Q: The target is an ArsR/SmtB family metalloregulator transcription factor from Achromobacter: MIENDIFKALADPTRRAIFEKLAAGSMNASALRAGMEISQPAMSQHLAVLRKARLVRETRQGRYVNYQVDPDGLALIAGWLAKYRAYWPARIDALAALLKDMDQ

The starting antibody Fv, numbered sequentially along each chain, is: VH: EVQLQQSGPGLVKPSQTLSLTCAISGDSIDAIGISWNWIRQSPSRGLEWLGRTLWLIIGFNDYAVSVKSRITINPDTSKNQFSLQLNSVTPEDTAVYYCARELILPSNNSLNYYLDVWGQGTMVTVSS VL: QAVVTQPASVSGSPGQSITISCTGTSSEVGRLPSVSWYQQHPGKAPKLIIYEVSKRPSGISYRFSGSKSGNTASLTISGLQAEDEANYYCSSRDNSWSFGGGTKVTVL

Structure prediction before any mutation:
């Protein structure tokens, strides 16, 4: 499902590096490639995977295409993690109680 | 039950700042998978999306191109509300302003979005 | 930016079925991936009646149904009733929301 696509997109270290560069600011594909040792076709393929996963979005700026982070895909990851956060309240309470018993 | 309660002045003078607030009950402004939107409606432009705020540890804001230079949406987690500021208003900004909750949900191969709860609306007139 | 188009008005007699079309006109998306429909009575806020093309929120009558074929989504109201007289808006969302111009439904 879409969640699997999101996780698969971020499993690749190159795609994580692209995502992290875009977290610092929007830029075009040429600027993204700066300092990365990947070809233009490889960058295009990585961006397509990130866009399909809703982790990156395009915006048109005249004749140029700029990329930026898309928080919608991240919201799904956060929702997935939050399911497990609700599972943990008893363990957090148990840890707090244990630490209290150890104070002296 | 989620409810959105709007407040703010209904009359604003040209060149001033329009300020509205949307108070959330039955949900939290930092709820995951939810974004908080402002939409306005006028006879000449119909329903027009203005922008949203989404809280994921930090705030992410998106604004419509038509108002991007003049708009700010601010979440206030301590009051569980979010605001709209629209600077330098003209009579063209006269409209009913709505806040709305947007859900972001997974589907088979994509994300799906819908505006499931709307505030009551605030008629704002921009006039001398 | 995706633009969606609706007819200005549709009418029907009580008990009949009517259909409202919503067609994407922008090449940005090429399709309508996340269509939702809103009902608005005069003086009231819009109310979500259909999401994800064809799903109904809790509390929405089964008389409302949605479908999609290609770049056109449709809202069908079966068993038309007087309270169905309202404006109906389709919408789609990519990065921003786009709303159709609305369709006024008149019950004869």
């Amino acid at each position: 499902m879409i969640e699997n696509d999101i996780f698969k997109a971020l499993a690749d270290p190159t795609r994580r590096a692209i995502f992290e560069k875009l977290a610092a600011g929007s830029m075009n594909a040429s600027a993204l490639r700066a300092g990365m040792e990947i070809s233009q076709p490889a960058m295009s393929q990585h961006l397509a995977v990130l866009r399909k996963a809703r982790l990156v979005r395009e915006t048109r700026q005249g004749r140029y295409v700029n990329y930026q982070v898309d928080p919608d895909g991240l919201a799904l990851i956060a929702g997935w993690l939050a399911k497990y956060r609700a599972y943990w309240p008893a363990r957090i309470d148990a840890l707090a109680a244990l630490l209290k018993d150890m104070d002296q | 039950e989620v409810q959105l309660q709007q407040s703010g002045p209904g009359l604003v003078k040209p060149s001033q700042t329009l300020s509205l607030t949307c108070a959330i009950s039955g949900d939290s402004i930092d709820a995951i998978g939810i974004s908080w939107n402002w939409i306005r409606q006028s006879p000449s432009r119909g329903l027009e999306w203005l922008g949203r705020t989404l809280w994921l540890i930090i705030g992410f804001n998106d604004y419509a191109v038509s108002v991007k230079s003049r708009i700010t949406i601010n979440p206030d987690t301590s009051k569980n509300q979010f605001s709209l500021q629209l600077n330098s208003v003209t009579p063209e900004d006269t409209a009913v302003y709505y806040c709305a909750r947007e859900l972001i949900l997974p589907s088979n191969n994509s994300l799906n979005y819908y505006l499931d709860v709307w505030g009551q609306g605030t008629m704002v007139t921009v006039s001398s | 930016q995706a633009v969606v188009t609706q007819p200005a008005s549709v009418s029907g007699s009580p008990g009949q079925s009517i259909t409202i079309s919503c067609t994407g006109t922008s090449s940005e998306v090429g399709r309508l991936p996340s269509v939702s429909w809103y009902q608005q009575h005069p003086g009231k806020a819009p109310k979500l009646i259909i999401y994800e093309v064809s799903k109904r929120p809790s509390g929405i009558s089964y008389r409302f149904s949605g479908s999609k074929s290609g770049n056109t989504a449709s809202l069908t109201i079966s068993g038309l009733q007087a309270e169905d007289e309202a404006n109906y808006y389709c919408s789609s969302r990519d990065n921003s929301w786009s709303f159709g111009g609305g369709t006024k439904v008149t019950v004869l």

A: Every structure and binding outcome discussed here is a computed prediction, not a measurement.

Q: The first trial is heavy I104H + N108W, in CDR-H3. Heavy I104 grazes target D72, and heavy N108 grazes target M1 and I2. What happens?

A: Computed binding drops sharply, and no reliable pose emerges. Tryptophan may be too bulky beside the target's N-terminus, though histidine could also be responsible.

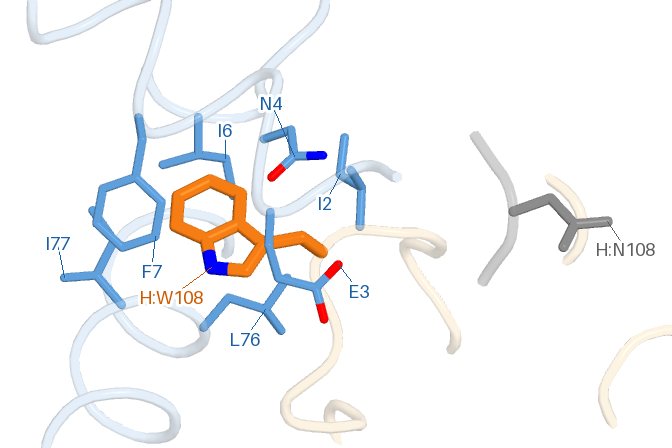
Heavy N108W overlaid on the earlier pose near target I2, E3 and L76, with the old side chain gray, the new orange and the target blue. Only one of the repeated predictions is pictured each time, with dashes for its possible hydrogen bonds; the description keeps to bonds found in a majority of the models.

Q: What about light P33G + R93K? Light P33, in CDR-L1, has no lasting contact. Light R93, in CDR-L3, salt-bridges target D72 near the like charges of target R54 and R57.

A: Predicted binding is essentially unchanged, so the starting design remains the template. Neither new residue holds a contact, and light D94 and N95 lose theirs. Heavy R52 now pairs with target D72, perhaps compensating.

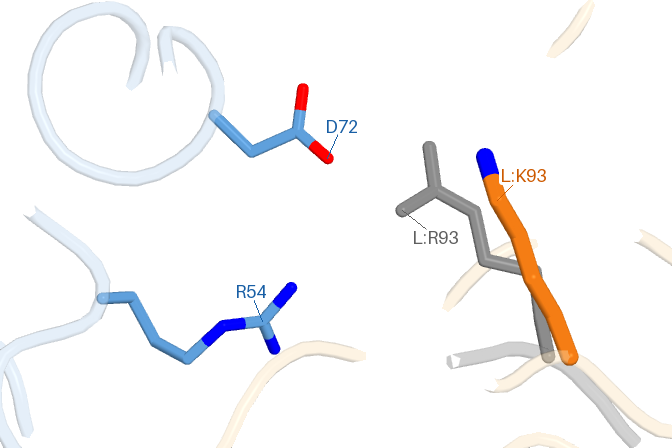
Light R93K beside target R54 and D72.

Q: And heavy L54W + N108L with light R93Y? Heavy L54, in CDR-H2, brushes target P71 and D72; the other two sit as before.

A: The calculation strongly disfavors this, finding no dependable pose. Crowding by tryptophan or loss of the salt bridge could contribute.

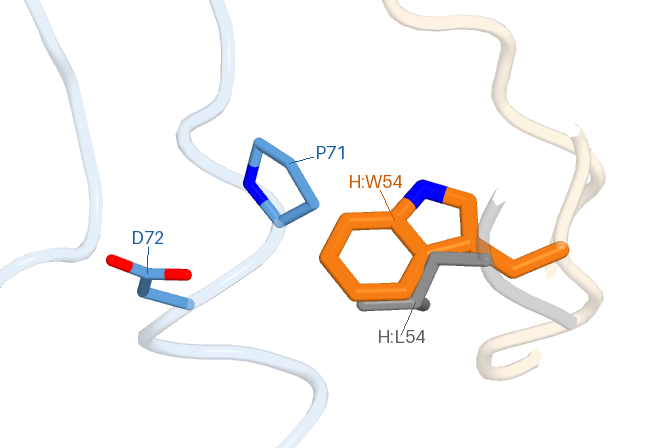
Heavy L54W near target P71 and D72.

Q: Take heavy L54Y + L56F + L111I. Besides heavy L54's light contact, heavy L56 rests on target P71, L74 and A75, and heavy L111, in CDR-H3, on target I2, R54, D72 and L76.

A: The modelled interaction gets stronger, and this becomes the template. Heavy Y54 lies against target P71 and hydrogen-bonds to target D72. Heavy F56 covers target L74 and A75, heavy I57 reaches target P71, and heavy I111 gives up only target I2. Tyrosine plausibly suits adjoining nonpolar and acidic residues, though no swap is isolated.

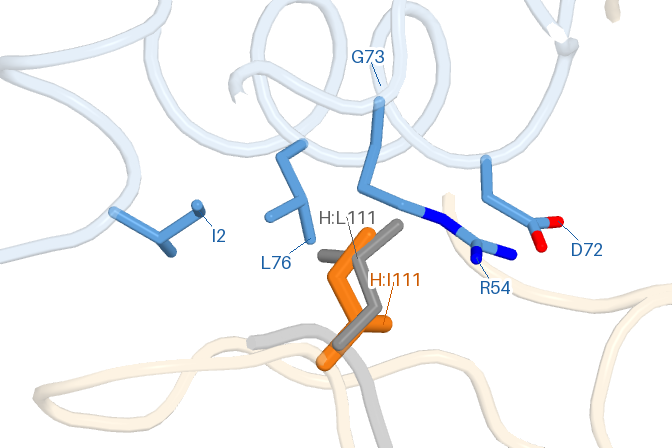
Heavy L111I among target I2, R54, D72 and L76.

Q: How does heavy I32P + G33T + S110E fare? In CDR-H1, heavy I32 touches target A78 and heavy G33 skims target A75. Heavy S110 skims target I2.

A: Computed binding goes up, and all three swaps enter the template. Heavy P32 spans target A78 and G79, heavy T33 meets target L76, and heavy N109 hydrogen-bonds to target M1's backbone. Heavy E110 stays peripheral. Compact side chains may fit this flat stretch of helix well.

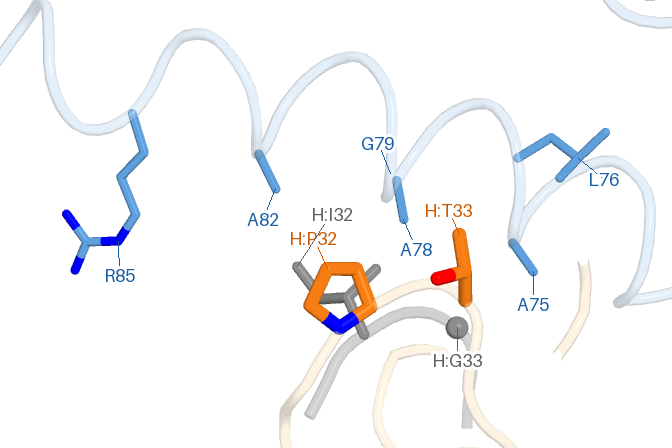
Heavy I32P + G33T beside target L76, A78 and G79.

Q: Consider heavy Y54N + I57S + F60L, in CDR-H2. All three originals touch target P71; heavy Y54 also bonds to target D72, heavy I57 meets target L74, and heavy F60 meets target V69.

A: This design is less likely to bind, by the model. Heavy N54 and L60 keep only target P71, and heavy S57 disengages. The lost hydrogen bond and thinner nonpolar cover probably matter.

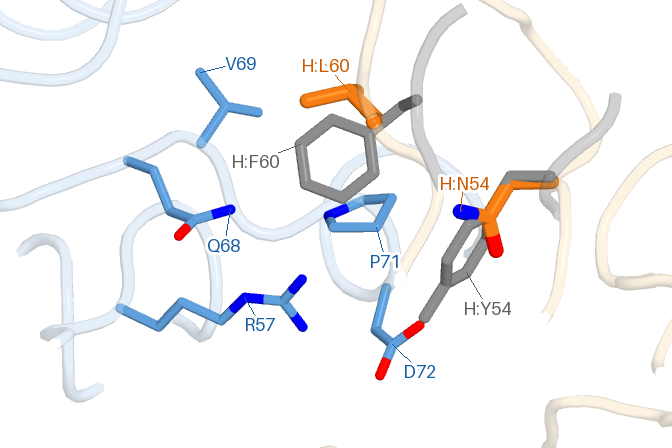
Heavy Y54N + F60L near target V69, P71 and D72.

Q: What of heavy Y54D + N109R with light N95F? Heavy Y54 holds target P71 and D72, heavy N109 bonds to target M1's backbone, and light N95 contacts target R54 and R57.

A: The modelled interaction gets much weaker. Heavy D54 hardly reaches target P71, and light F95 keeps target R57 but loses the hydrogen bond to target R54. Heavy R109 gains a salt bridge to target D5, but that may not offset placing an acid near target D72.

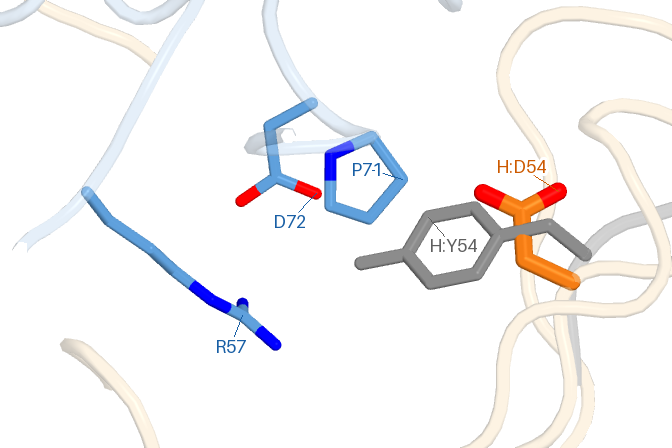
Heavy Y54D near target P71 and D72.

Q: Suppose heavy P32Y + F56Y with light N95G. Heavy P32 sits on target A78 and G79, heavy F56 on target P71, L74 and A75, and light N95 on target R54 and R57.

A: Computed binding goes down. Heavy Y32 adds target A82, and heavy Y56 bonds to target P71's backbone but leaves target L74. Light G95 loses contact, and light D94 loses its backbone bond to target R54. Those losses may outweigh the additions.

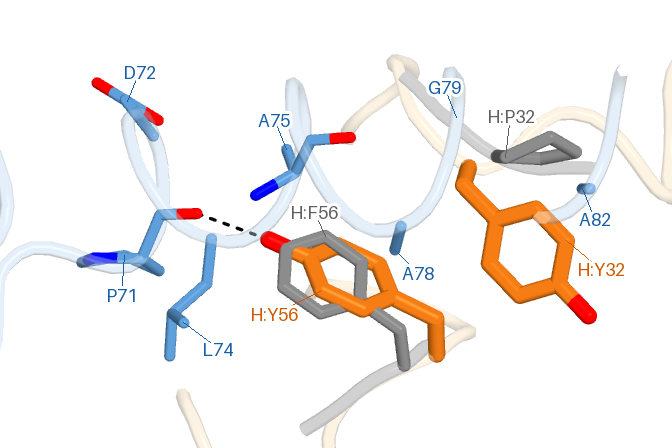
Heavy P32Y + F56Y along target P71, A75, A78 and A82.

Q: And heavy L105Y + N108E? In CDR-H3, heavy L105 only grazes target L76, and heavy N108 now has no stable contact.

A: The calculation favors the pair, which joins the template. Heavy Y105 remains marginal, while heavy E108 forms a backbone-to-backbone hydrogen bond with target I2. The contacts of heavy T33 and N109 fade. A shift in the loop might be responsible, but the contacts leave the gain largely unexplained.

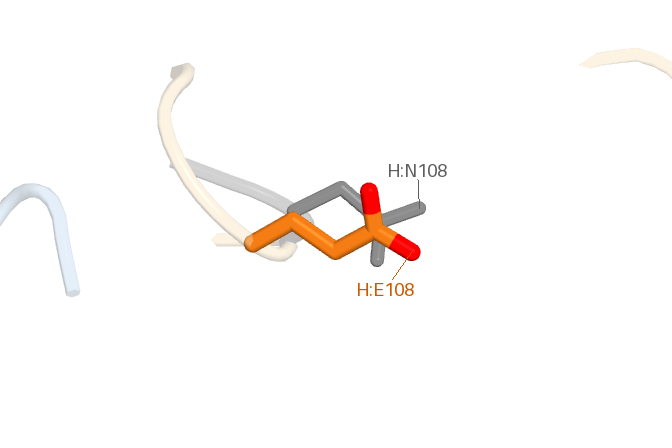
Heavy N108E, with no target residue near enough to draw.

Q: What follows from heavy Y54P + P106F? Heavy Y54 engages target P71 and D72, and heavy P106 nestles against target E3 and L76.

A: Predicted binding falls steeply, with no trustworthy pose. Proline cannot donate tyrosine's hydrogen bond, and moving prolines into and out of loops may distort both.

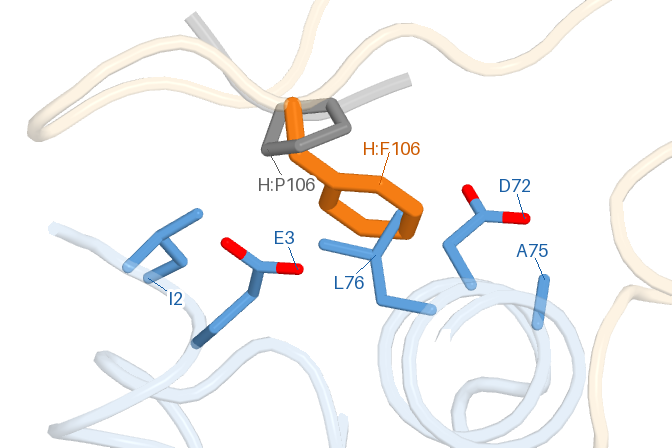
Heavy P106F overlaid on the earlier pose near target E3 and L76.

Q: How about heavy F60V + I104Y + Y113N? Heavy F60 covers target V69 and P71, heavy I104 touches target A75, and heavy Y113 hydrogen-bonds to target R54 and D72.

A: By the model, binding becomes far less likely. Heavy V60 loses target V69, and heavy N113 scarcely reaches target D72. Heavy Y104 presses on target D72 and A75, while heavy Y54 shifts and loses its hydrogen bond. Stripping both tyrosine bonds from target D72 is a plausible cause.

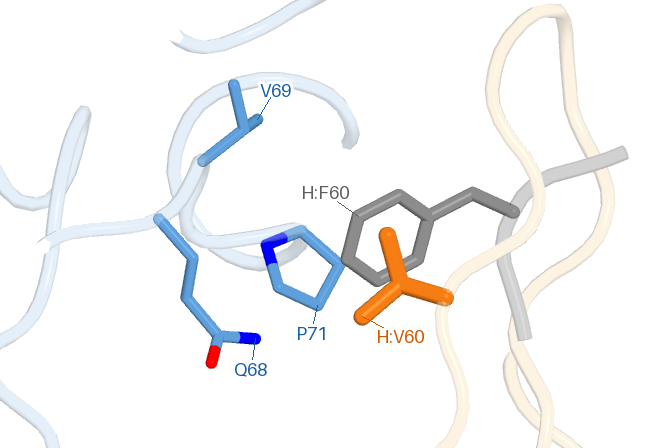
Heavy F60V near target V69 and P71.

Q: Take heavy N109V + Y113R with light N95E. Heavy N109 brushes target M1 and I2, heavy Y113 links target R54 and D72, and light N95 now bonds to target R57.

A: This is heavily disfavored by the calculation. Heavy R113 salt-bridges target D72, but light R93 stops doing so. Heavy V109 and light E95 make only glancing contact. The new arginine sits near target R54, so repulsion may contribute.

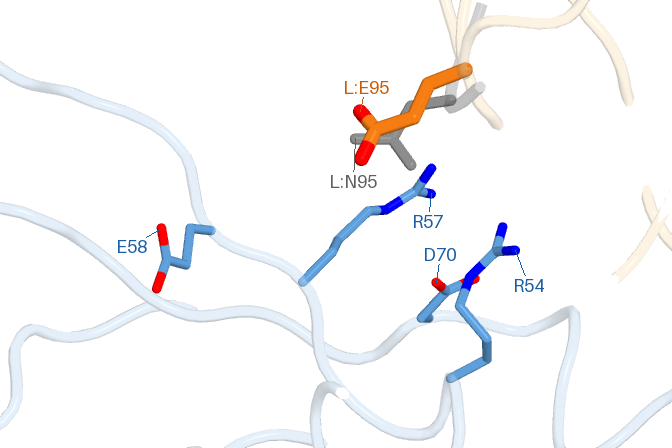
Light N95E near target R57 and E58.

Q: What does heavy E110P + Y113H do? Heavy E110 skims target I2, and heavy Y113 bonds to target R54 and D72.

A: The modelled interaction weakens. Heavy P110 settles against target I2, and heavy H113 keeps the bond to target D72 but not R54. Histidine may be too short to serve both, or proline may strain the loop.

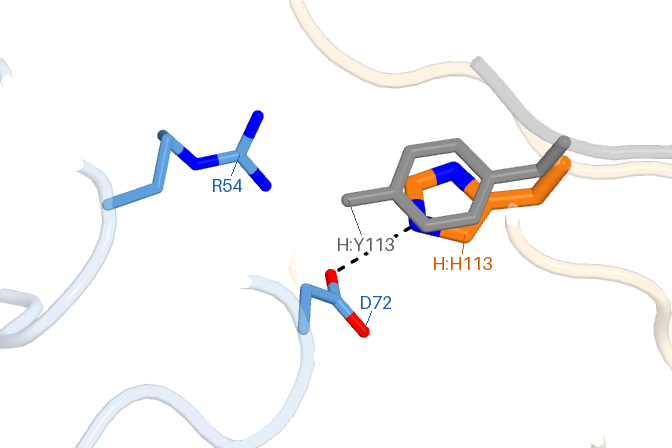
Heavy Y113H beside target R54 and D72.

Q: And heavy F56M + I57S? Heavy F56 lies on target L74 and A75, and heavy I57 on target P71 and L74.

A: Computed binding holds about level, and the template stands. Heavy M56 just grazes target L74 and heavy S57 lets go, while heavy W55 reaches target A78, possibly compensating. This suggests the earlier setback involving heavy I57S owed more to heavy positions 54 or 60.

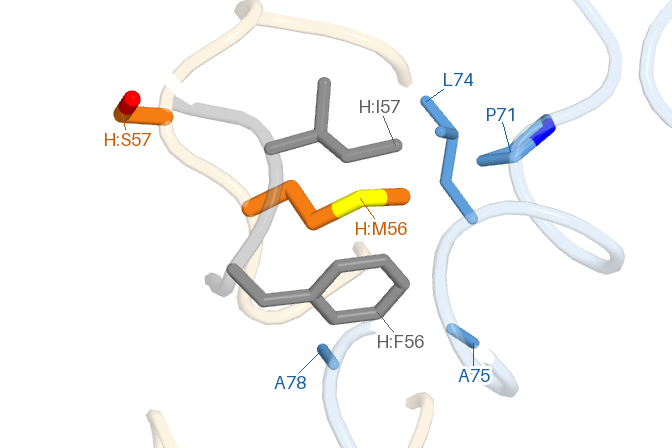
Heavy F56M + I57S near target P71, L74 and A75.

Q: Consider heavy F60T + N109V. Heavy F60 spans target V69 and P71, and heavy N109 brushes target M1 and I2.

A: The calculation disfavors it. Heavy T60 retains only target P71, and heavy V109 grazes target I2. Like leucine and valine, threonine seems unable to match the ring's reach, although heavy position 60 never changes alone.

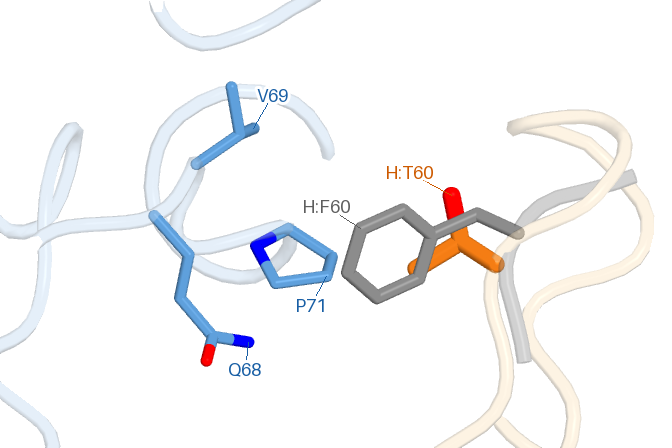
Heavy F60T near target V69 and P71.

Q: What about heavy F56L + P106H + N109W? Heavy F56 meets target L74 and A75, heavy P106 meets target E3 and L76, and heavy N109 skims the target's N-terminus.

A: Computed binding declines. Heavy L56 preserves both contacts, but heavy H106 loses target E3 and heavy W109 finds no steady partner. Heavy I57 also disengages and heavy F60 leaves target V69, suggesting a wider shift in fit.

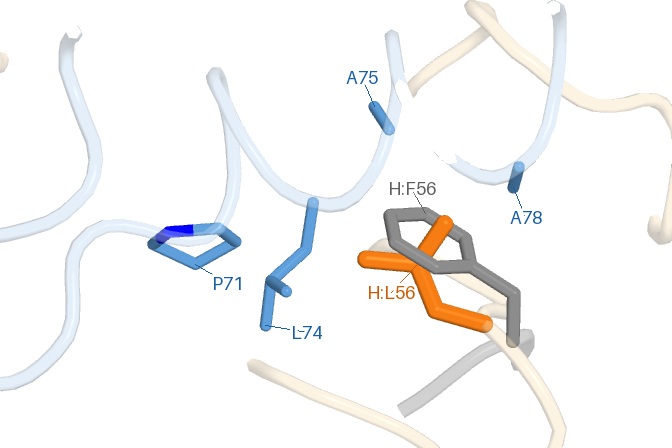
Heavy F56L beside target L74 and A75.

Q: Which design comes out best?

A: The template carrying heavy I32P + G33T + L54Y + L56F + L105Y + N108E + S110E + L111I, with the light chain unchanged. It is predicted to bind far better than the start, with a moderately confident interface: VH: EVQLQQSGPGLVKPSQTLSLTCAISGDSIDAPTISWNWIRQSPSRGLEWLGRTYWFIIGFNDYAVSVKSRITINPDTSKNQFSLQLNSVTPEDTAVYYCARELIYPSENEINYYLDVWGQGTMVTVSS VL: QAVVTQPASVSGSPGQSITISCTGTSSEVGRLPSVSWYQQHPGKAPKLIIYEVSKRPSGISYRFSGSKSGNTASLTISGLQAEDEANYYCSSRDNSWSFGGGTKVTVL

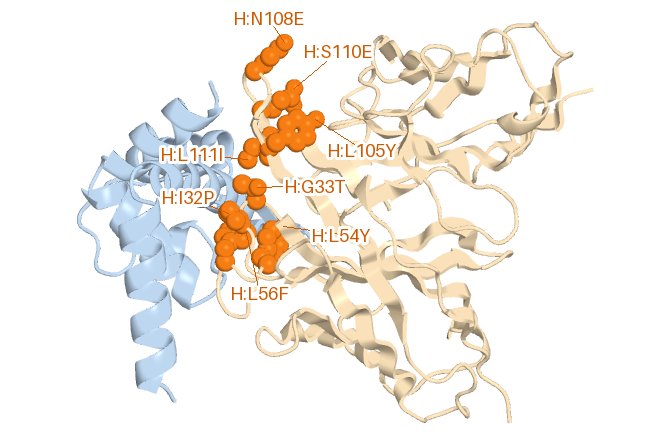
The final complex, target pale blue and binder pale orange, with side chains that differ from the start as orange spheres.

Q: What does this target want from a binder?

A: The predictions favor tyrosines at heavy 54 and 113, hydrogen-bonding to target D72 while also engaging target P71 and R54, respectively. They favor nonpolar cover around them: heavy F60 across target V69 and P71, heavy P106 and I111 on target L76, and compact heavy P32 on target A78. Heavy 56 and 57 appear more tolerant.

On the charged side, the favored design pairs heavy D62 and light N95 with target R57, and light D94 with target R54. Light R93's bridge to target D72 appears replaceable.

The predictions argue against replacing either tyrosine, especially with a charge that matches a nearby target residue, shrinking heavy F60, or exchanging heavy P106 for a bulky ring. Since the swaps come in groups, each preference is an inference.